Designing a minibinder against a nuclear transport factor 2 family protein

The target is a nuclear transport factor 2 family protein from Alphaproteobacteria.

Target sequence: MVDRITEAVAVAQVATAYTVATRNRDVAGLKQLFHENAVMSGYLGPDLMVGGPEPFYDHLSANEVSPDYQSALLSVEVTGMTACARVAESNLFGMSFVNDFHFVKTKDGWLITSKLFHADPPEGQS

Starting binder sequence: MPSPRLRRLLEVLRERGFDVRLAEDPDGYYIEASPIDPEIQVIAVLRGFAATIDGDKLRVVER

Predicted structure:
Amino acid sequence: MVDRITEAVAVAQVATAYTVATRNRDVAGLKQLFHENAVMSGYLGPDLMVGGPEPFYDHLSANEVSPDYQSALLSVEVTGMTACARVAESNLFGMSFVNDFHFVKTKDGWLITSKLFHADPPEGQS
Amino acid sequence: MPSPRLRRLLEVLRERGFDVRLAEDPDGYYIEASPIDPEIQVIAVLRGFAATIDGDKLRVVER
């Protein structure tokens, strides 16, 4: 019996755990959600980031997260042992992000294998 | 006045036994749930809504 809602719920739980860990600056929690070989890609300001998640963990450890941080799950799709989800975040490091996550189902559950992010800069002044 | 799509989702969630309420702020109507329930998130997202987490509350809004 294949229950697409059950697997989609499991993936959504991982996406939510990512946002809770990010909100709480819980790097140890984030490391449990990401596959050990996961990649993160996107621009942070002018800097292109392509590689492992350590730069994100370092940034999160060095910077506070606003109490106004919010996240939104925008989509979730499961295909066999793979999945994707889109998550928006606001008030993170003064920016807003749209993240596309890819997941794989392992013996240890669903793990994030990639995060492709787009950062919108803070509302600027001219 | 909440949209027909939002009212329909509210009905679907209540038929499934979820304790949800219709709420309003300056940006419009939304469905509120507490605590955050991932099944509500998935149902909402599959129907084209955004499932926003604001603290310990879930807010389902039209995209």

Every structure and binding outcome here is a computed prediction, with no experimental measurement behind it.

1. Problem: What does p.Pro35Asp, in a binder loop, do to the starting design? Solution: The variant is predicted to bind more tightly and becomes the working design. Neither proline nor aspartate keeps a lasting contact with the target, so the contacts do not explain the gain.

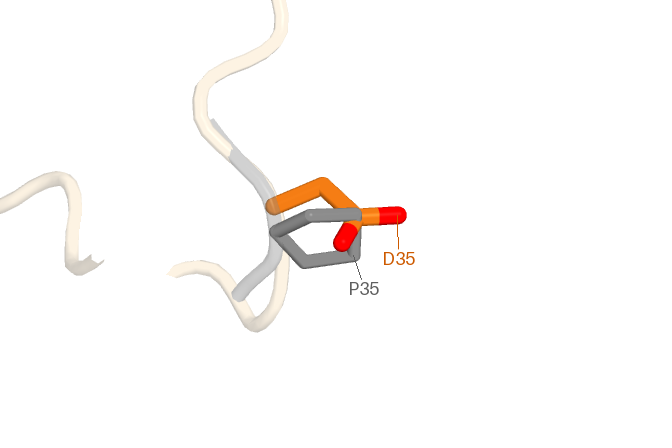
The p.Pro35Asp swap, with the old side chain gray and the new one orange; target residues, blue in close-ups, are too distant to appear here. The close-ups each come from a single predicted structure, whose polar contacts are dashed; some don't hold up in repeat predictions, and the text doesn't count them.

2. Problem: How does the working design respond to p.Ala51Ile in its third strand? Solution: The swap is expected to reduce affinity greatly and is dropped. Binder Ala51 forms a backbone hydrogen bond with the backbone of target Leu73, whereas the isoleucine variant cannot be placed reliably on the target. A bulky, branched side chain may not fit where the strands pair.

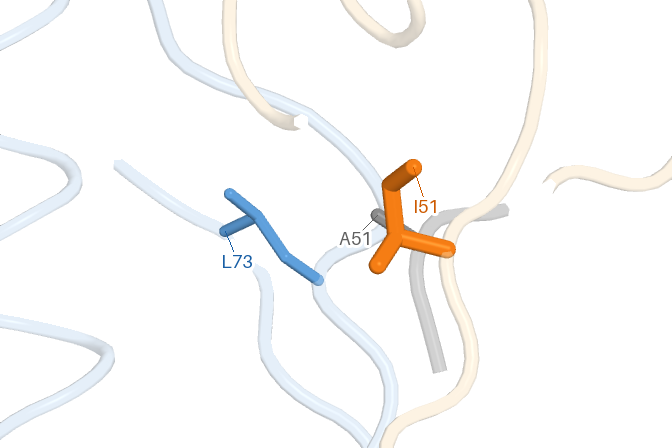
The p.Ala51Ile swap beside target Leu73.

3. Problem: What follows from combining p.Pro38Arg and p.Gln41Arg in the binder's second helix? Solution: This variant is predicted to bind far more weakly, and neither swap is kept. Binder Pro38 lies against target Val9 and Gln13, while binder Gln41 hydrogen-bonds to target Thr16 and touches Leu73. With the arginines, no dependable bound arrangement emerges. Long, charged side chains probably suit this uncharged patch poorly, though neither can be blamed individually.

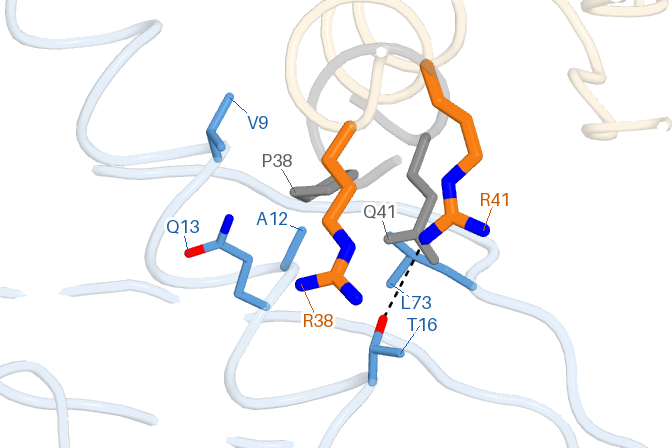
The p.Pro38Arg and p.Gln41Arg swaps with target Val9, Ala12, Gln13, Thr16 and Leu73.

4. Problem: How does p.Pro38Phe fare alongside p.Arg63Met at the binder's C-terminus? Solution: The pair is expected to reduce affinity sharply and is discarded. Binder Phe38 meets target Ala12, Gln13 and Thr16, giving up proline's contact with Val9. Binder Met63 still touches target Leu74 but lacks arginine's hydrogen bond to its backbone. Binder Thr52 gains a bond to the backbone of target Ser71, yet binder Gln41 and Ile53 lose their hold on target Thr16, and binder Val45 leaves target Leu74. The ring may displace its neighbours, but the two swaps' effects cannot be separated.

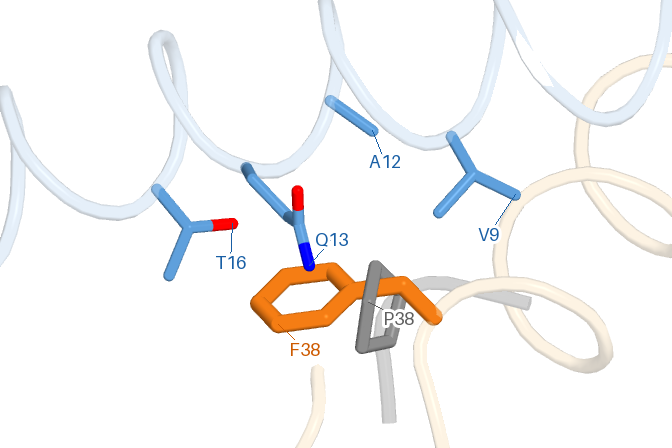
The p.Pro38Phe swap with target Val9, Ala12, Gln13 and Thr16.

5. Problem: What is the effect of p.Ile53Gln in the binder's third strand? Solution: The variant is predicted to bind much more weakly, so isoleucine stays. Both residues pair with the backbone of target Ser71, but glutamine loses isoleucine's packing against target Thr16. This suggests that the nonpolar side chain contributes something beyond strand pairing.

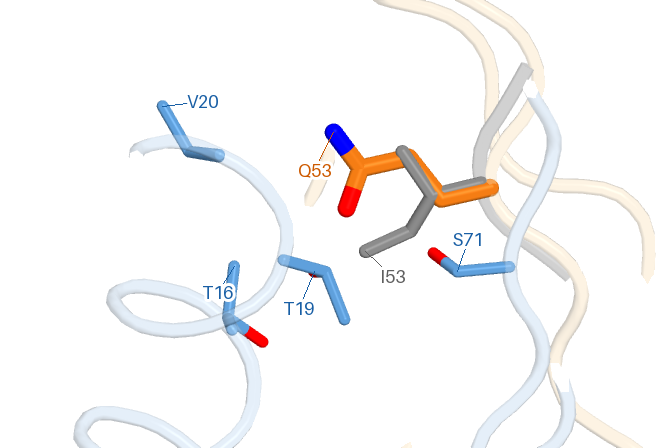
The p.Ile53Gln swap with target Thr16, Thr19, Val20 and Ser71.

6. Problem: What happens with p.Gln41Met in the binder's second helix? Solution: Expected to enhance affinity, this swap joins the working design. Methionine gives up the hydrogen bond to target Thr16 and stays against Leu73. Binder Pro38 now also reaches target Ala12, and binder Ile53 reaches target Thr19. A flexible, nonpolar side chain seems to let the surfaces fit more closely, outweighing the lost bond.

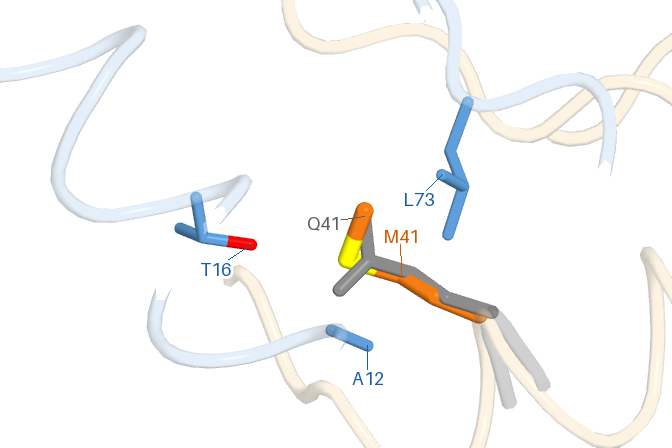
The p.Gln41Met swap with target Ala12, Thr16 and Leu73.

7. Problem: How does the binder respond to p.Ile53His together with the loop swap p.Gly55Asp? Solution: It is predicted to bind far more weakly, and both are dropped. Binder His53 hydrogen-bonds to target Thr19 and Ser71, replacing isoleucine's packing on Thr16 and Thr19 and its backbone pairing with Ser71. Binder Gly55 grazes target Arg23, but aspartate finds no stable partner. Binder Thr52 gains contacts with target Ser71 and Ala72, while binder Asp54 stops packing against target Gln70. The new polar bonds appear to be poor compensation, although either swap could be responsible.

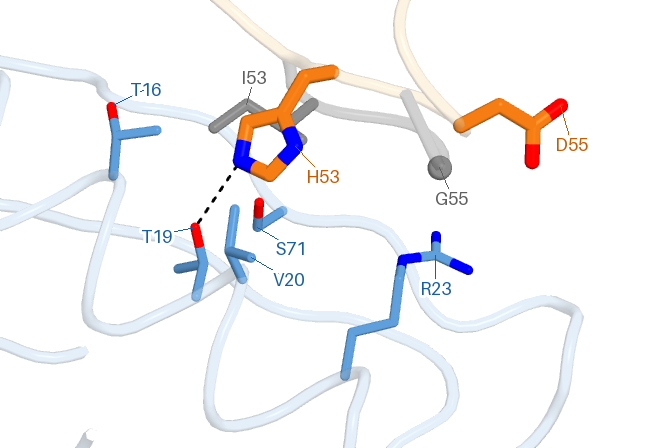
The p.Ile53His and p.Gly55Asp swaps with target Thr16, Thr19, Val20, Arg23 and Ser71.

8. Problem: What comes of p.Ile36Ser in a binder loop? Solution: It is expected to reduce affinity greatly and is not kept. Isoleucine only brushes target Thr16, and serine has no persistent contact. Elsewhere, binder Pro38, Ile53 and Arg63 lose packing against target Ala12, Thr19 and Leu74, respectively. Isoleucine may therefore brace the binding surface from behind.

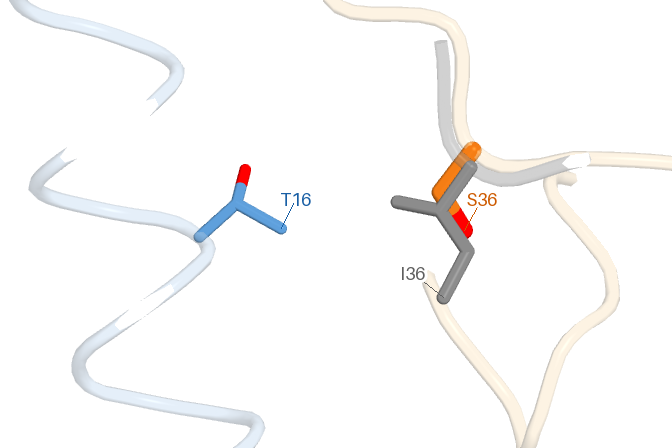
The p.Ile36Ser swap near target Thr16.

9. Problem: How does p.Asp54Met in the binder's third strand compare? Solution: Predicted affinity is about the same, and aspartate stays. Methionine loses the hydrogen bond to target Gln70 but still rests against that residue, suggesting that the bond is replaceable.

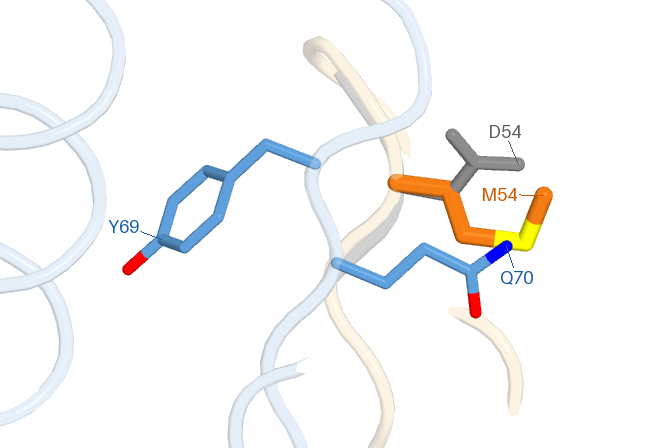
The p.Asp54Met swap with target Tyr69 and Gln70.

10. Problem: What does p.Ala51Val do in the same strand? Solution: The variant is predicted to bind much more weakly and is set aside. Valine preserves the backbone bond to target Leu73, but binder Ile53 loses target Thr19, and binder Asp54 loses both its bond and its packing with target Gln70. Even modest added bulk may shift the strand, which would also fit the isoleucine result here.

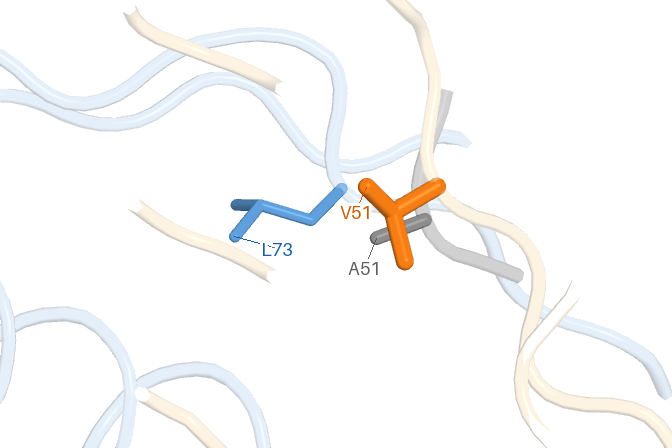
The p.Ala51Val swap beside target Leu73.

11. Problem: One position along, what is the result of p.Thr52Tyr? Solution: The swap is expected to reduce affinity and is left out. Threonine lies against target Gln70, whereas tyrosine lies against target Ala72. The large ring may fit this stretch less well than a compact, branched side chain.

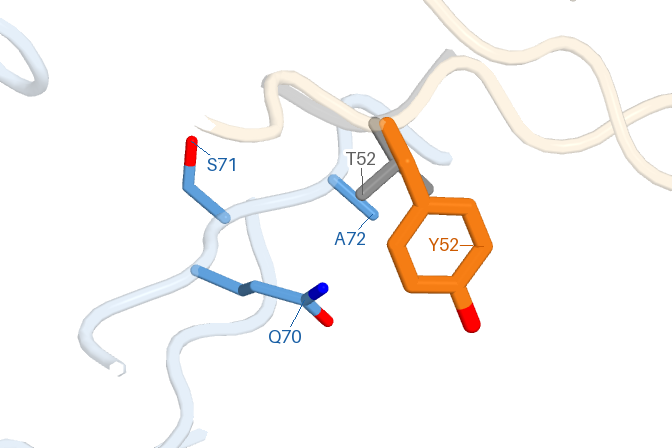
The p.Thr52Tyr swap with target Gln70, Ser71 and Ala72.

12. Problem: How does the binder fare with p.Ile53Met? Solution: It is predicted to bind more weakly, so the working design stands. Methionine keeps the contact with target Thr16 and the backbone bond to Ser71 but misses Thr19, and binder Pro38 loses target Ala12. Isoleucine's shape seems to matter as well as its nonpolar character.

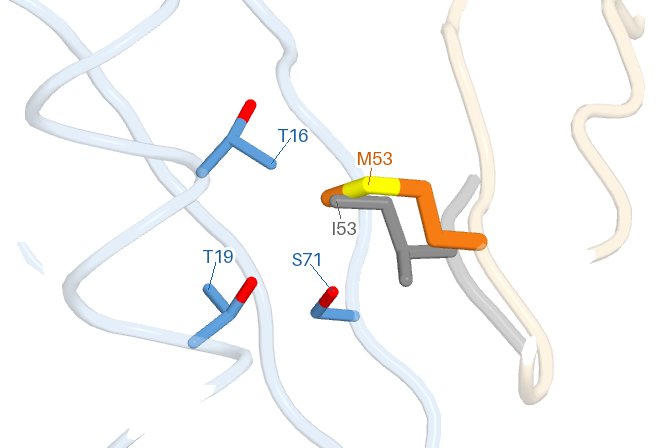
The p.Ile53Met swap with target Thr16, Thr19 and Ser71.

13. Problem: What follows from p.Ala50Val in the binder's third strand? Solution: Expected affinity hardly changes, and alanine is retained. Alanine skims target Leu73 and Leu74. Valine settles against Leu74, but binder Arg63 stops packing there, so one contact may simply replace another.

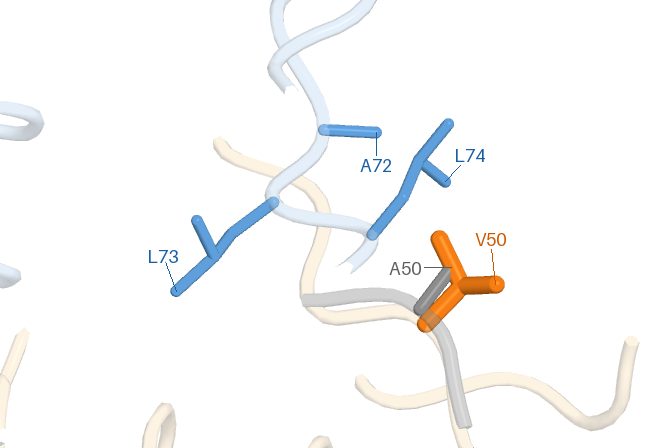
The p.Ala50Val swap with target Ala72, Leu73 and Leu74.

14. Problem: What happens when the binder carries both p.Pro38Tyr and p.Ile53Phe? Solution: Together they are expected to reduce affinity sharply, and neither is kept. Binder Tyr38 trades target Val9 for Thr16. Binder Phe53 also touches target Thr16 but loses Thr19 and the backbone bond to Ser71. Binder Thr52 gains contacts with target Ser71 and Ala72, but binder Glu39 and Asp54 lose target Val9 and Gln70, respectively, and binder Arg63 approaches the like-charged target Arg86. Two rings crowding the same spot may shift the binder, though neither swap is tested alone.

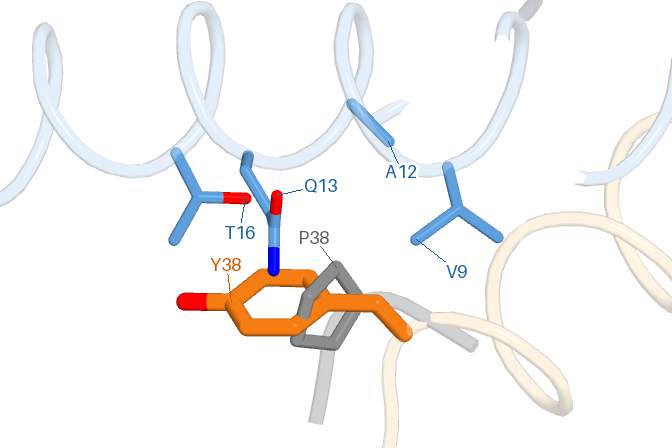
The p.Pro38Tyr swap with target Val9, Ala12, Gln13 and Thr16.

15. Problem: What comes of p.Leu46Tyr in the binder's second helix with p.Thr52Val in its third strand? Solution: The variant is predicted to bind more tightly, and both swaps enter the working design. Leucine scarcely reaches target Ile5 and Val76, while tyrosine rests against both. Valine, similar in shape to threonine, keeps the contact with target Gln70. Covering the nonpolar patch with a ring is a plausible source of the gain, but valine may contribute too.

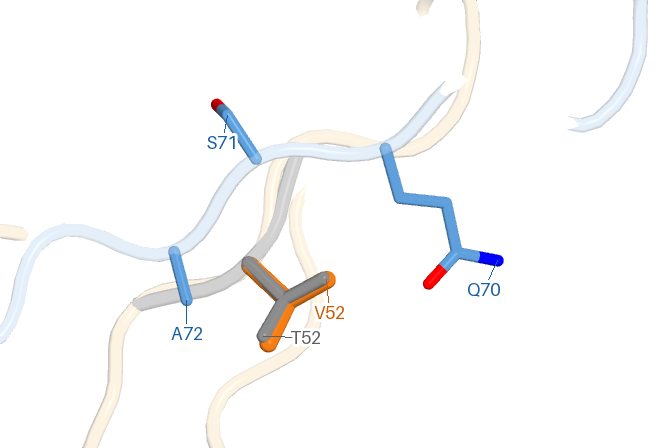
The p.Thr52Val swap with target Gln70, Ser71 and Ala72.

16. Problem: How do p.Ile53Ser and p.Gly55Trp together affect the binder? Solution: They are expected to reduce affinity and are dropped. Serine keeps the backbone pairing with target Ser71 and adds a hydrogen bond to it, but loses the packing on Thr16 and Thr19. Where glycine only grazes target Arg23, binder Trp55 packs and hydrogen-bonds with target Arg23 and Pro67. These additions apparently fall short of replacing isoleucine.

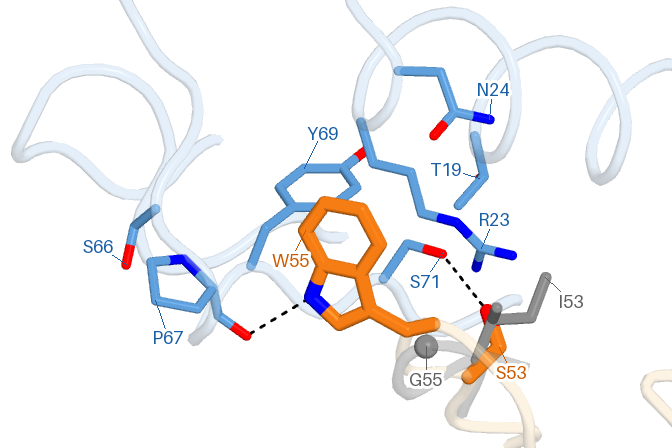
The p.Ile53Ser and p.Gly55Trp swaps with target residues including Thr19, Arg23, Pro67 and Ser71.

17. Problem: What does the binder make of p.Met41His with p.Ala51Phe? Solution: It is predicted to bind far more weakly, and neither swap is kept. Binder Met41 and Ala51 both engage target Leu73, through side chain and backbone respectively, and the variant yields no trustworthy model of the complex. Crowding at binder position 51 would match the earlier swaps there, though the more polar histidine may share the blame.

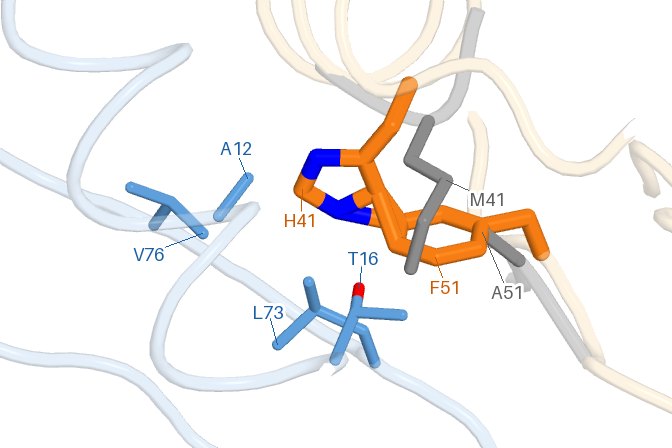
The p.Met41His and p.Ala51Phe swaps with target Ala12, Thr16, Leu73 and Val76.

The best design overall is variant 15, which carries p.Pro35Asp, p.Gln41Met, p.Leu46Tyr and p.Thr52Val. It is predicted to bind far more tightly than the starting design, and its interface is modelled with confidence.

Final binder sequence: MPSPRLRRLLEVLRERGFDVRLAEDPDGYYIEASDIDPEIMVIAVYRGFAAVIDGDKLRVVER

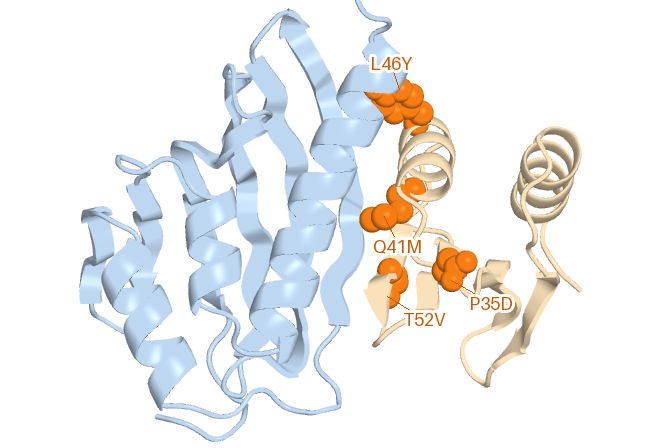
The whole final complex, with the target pale blue, the binder pale orange and the side chains that differ from the start as orange spheres.

The predictions favor a binder that lays a largely nonpolar helix face across the target's helix and strand. Binder Pro38, Glu39 and Val42 cover target Ala8, Val9, Ala12 and Gln13, while binder Met41, Val45 and Tyr46 cover target Ile5 and Leu73 through Val76. Methionine is preferred to glutamine at binder position 41, and tyrosine at 46 is favored in combination with valine at 52. Large replacements for binder Pro38 fare poorly, though always alongside another swap.

They also favor a binder strand whose positions 51 and 53 pair with the backbone of target Leu73 and Ser71. This strand does best with a small alanine at 51, a compact, branched residue at 52, and isoleucine at 53 against target Thr16 and Thr19. Binder positions 50 and 54 tolerate the swaps tried. Around this core, binder Asp54 and Arg59 hydrogen-bond to target Gln70, and binder Arg63 to the backbone of target Leu74. Binder Asp35 and Ile36 are favored despite little or no direct contact. In the binder, the predictions argue against adding bulk at 51, trading the packing at 53 for polar bonds, or shrinking Ile36 to serine.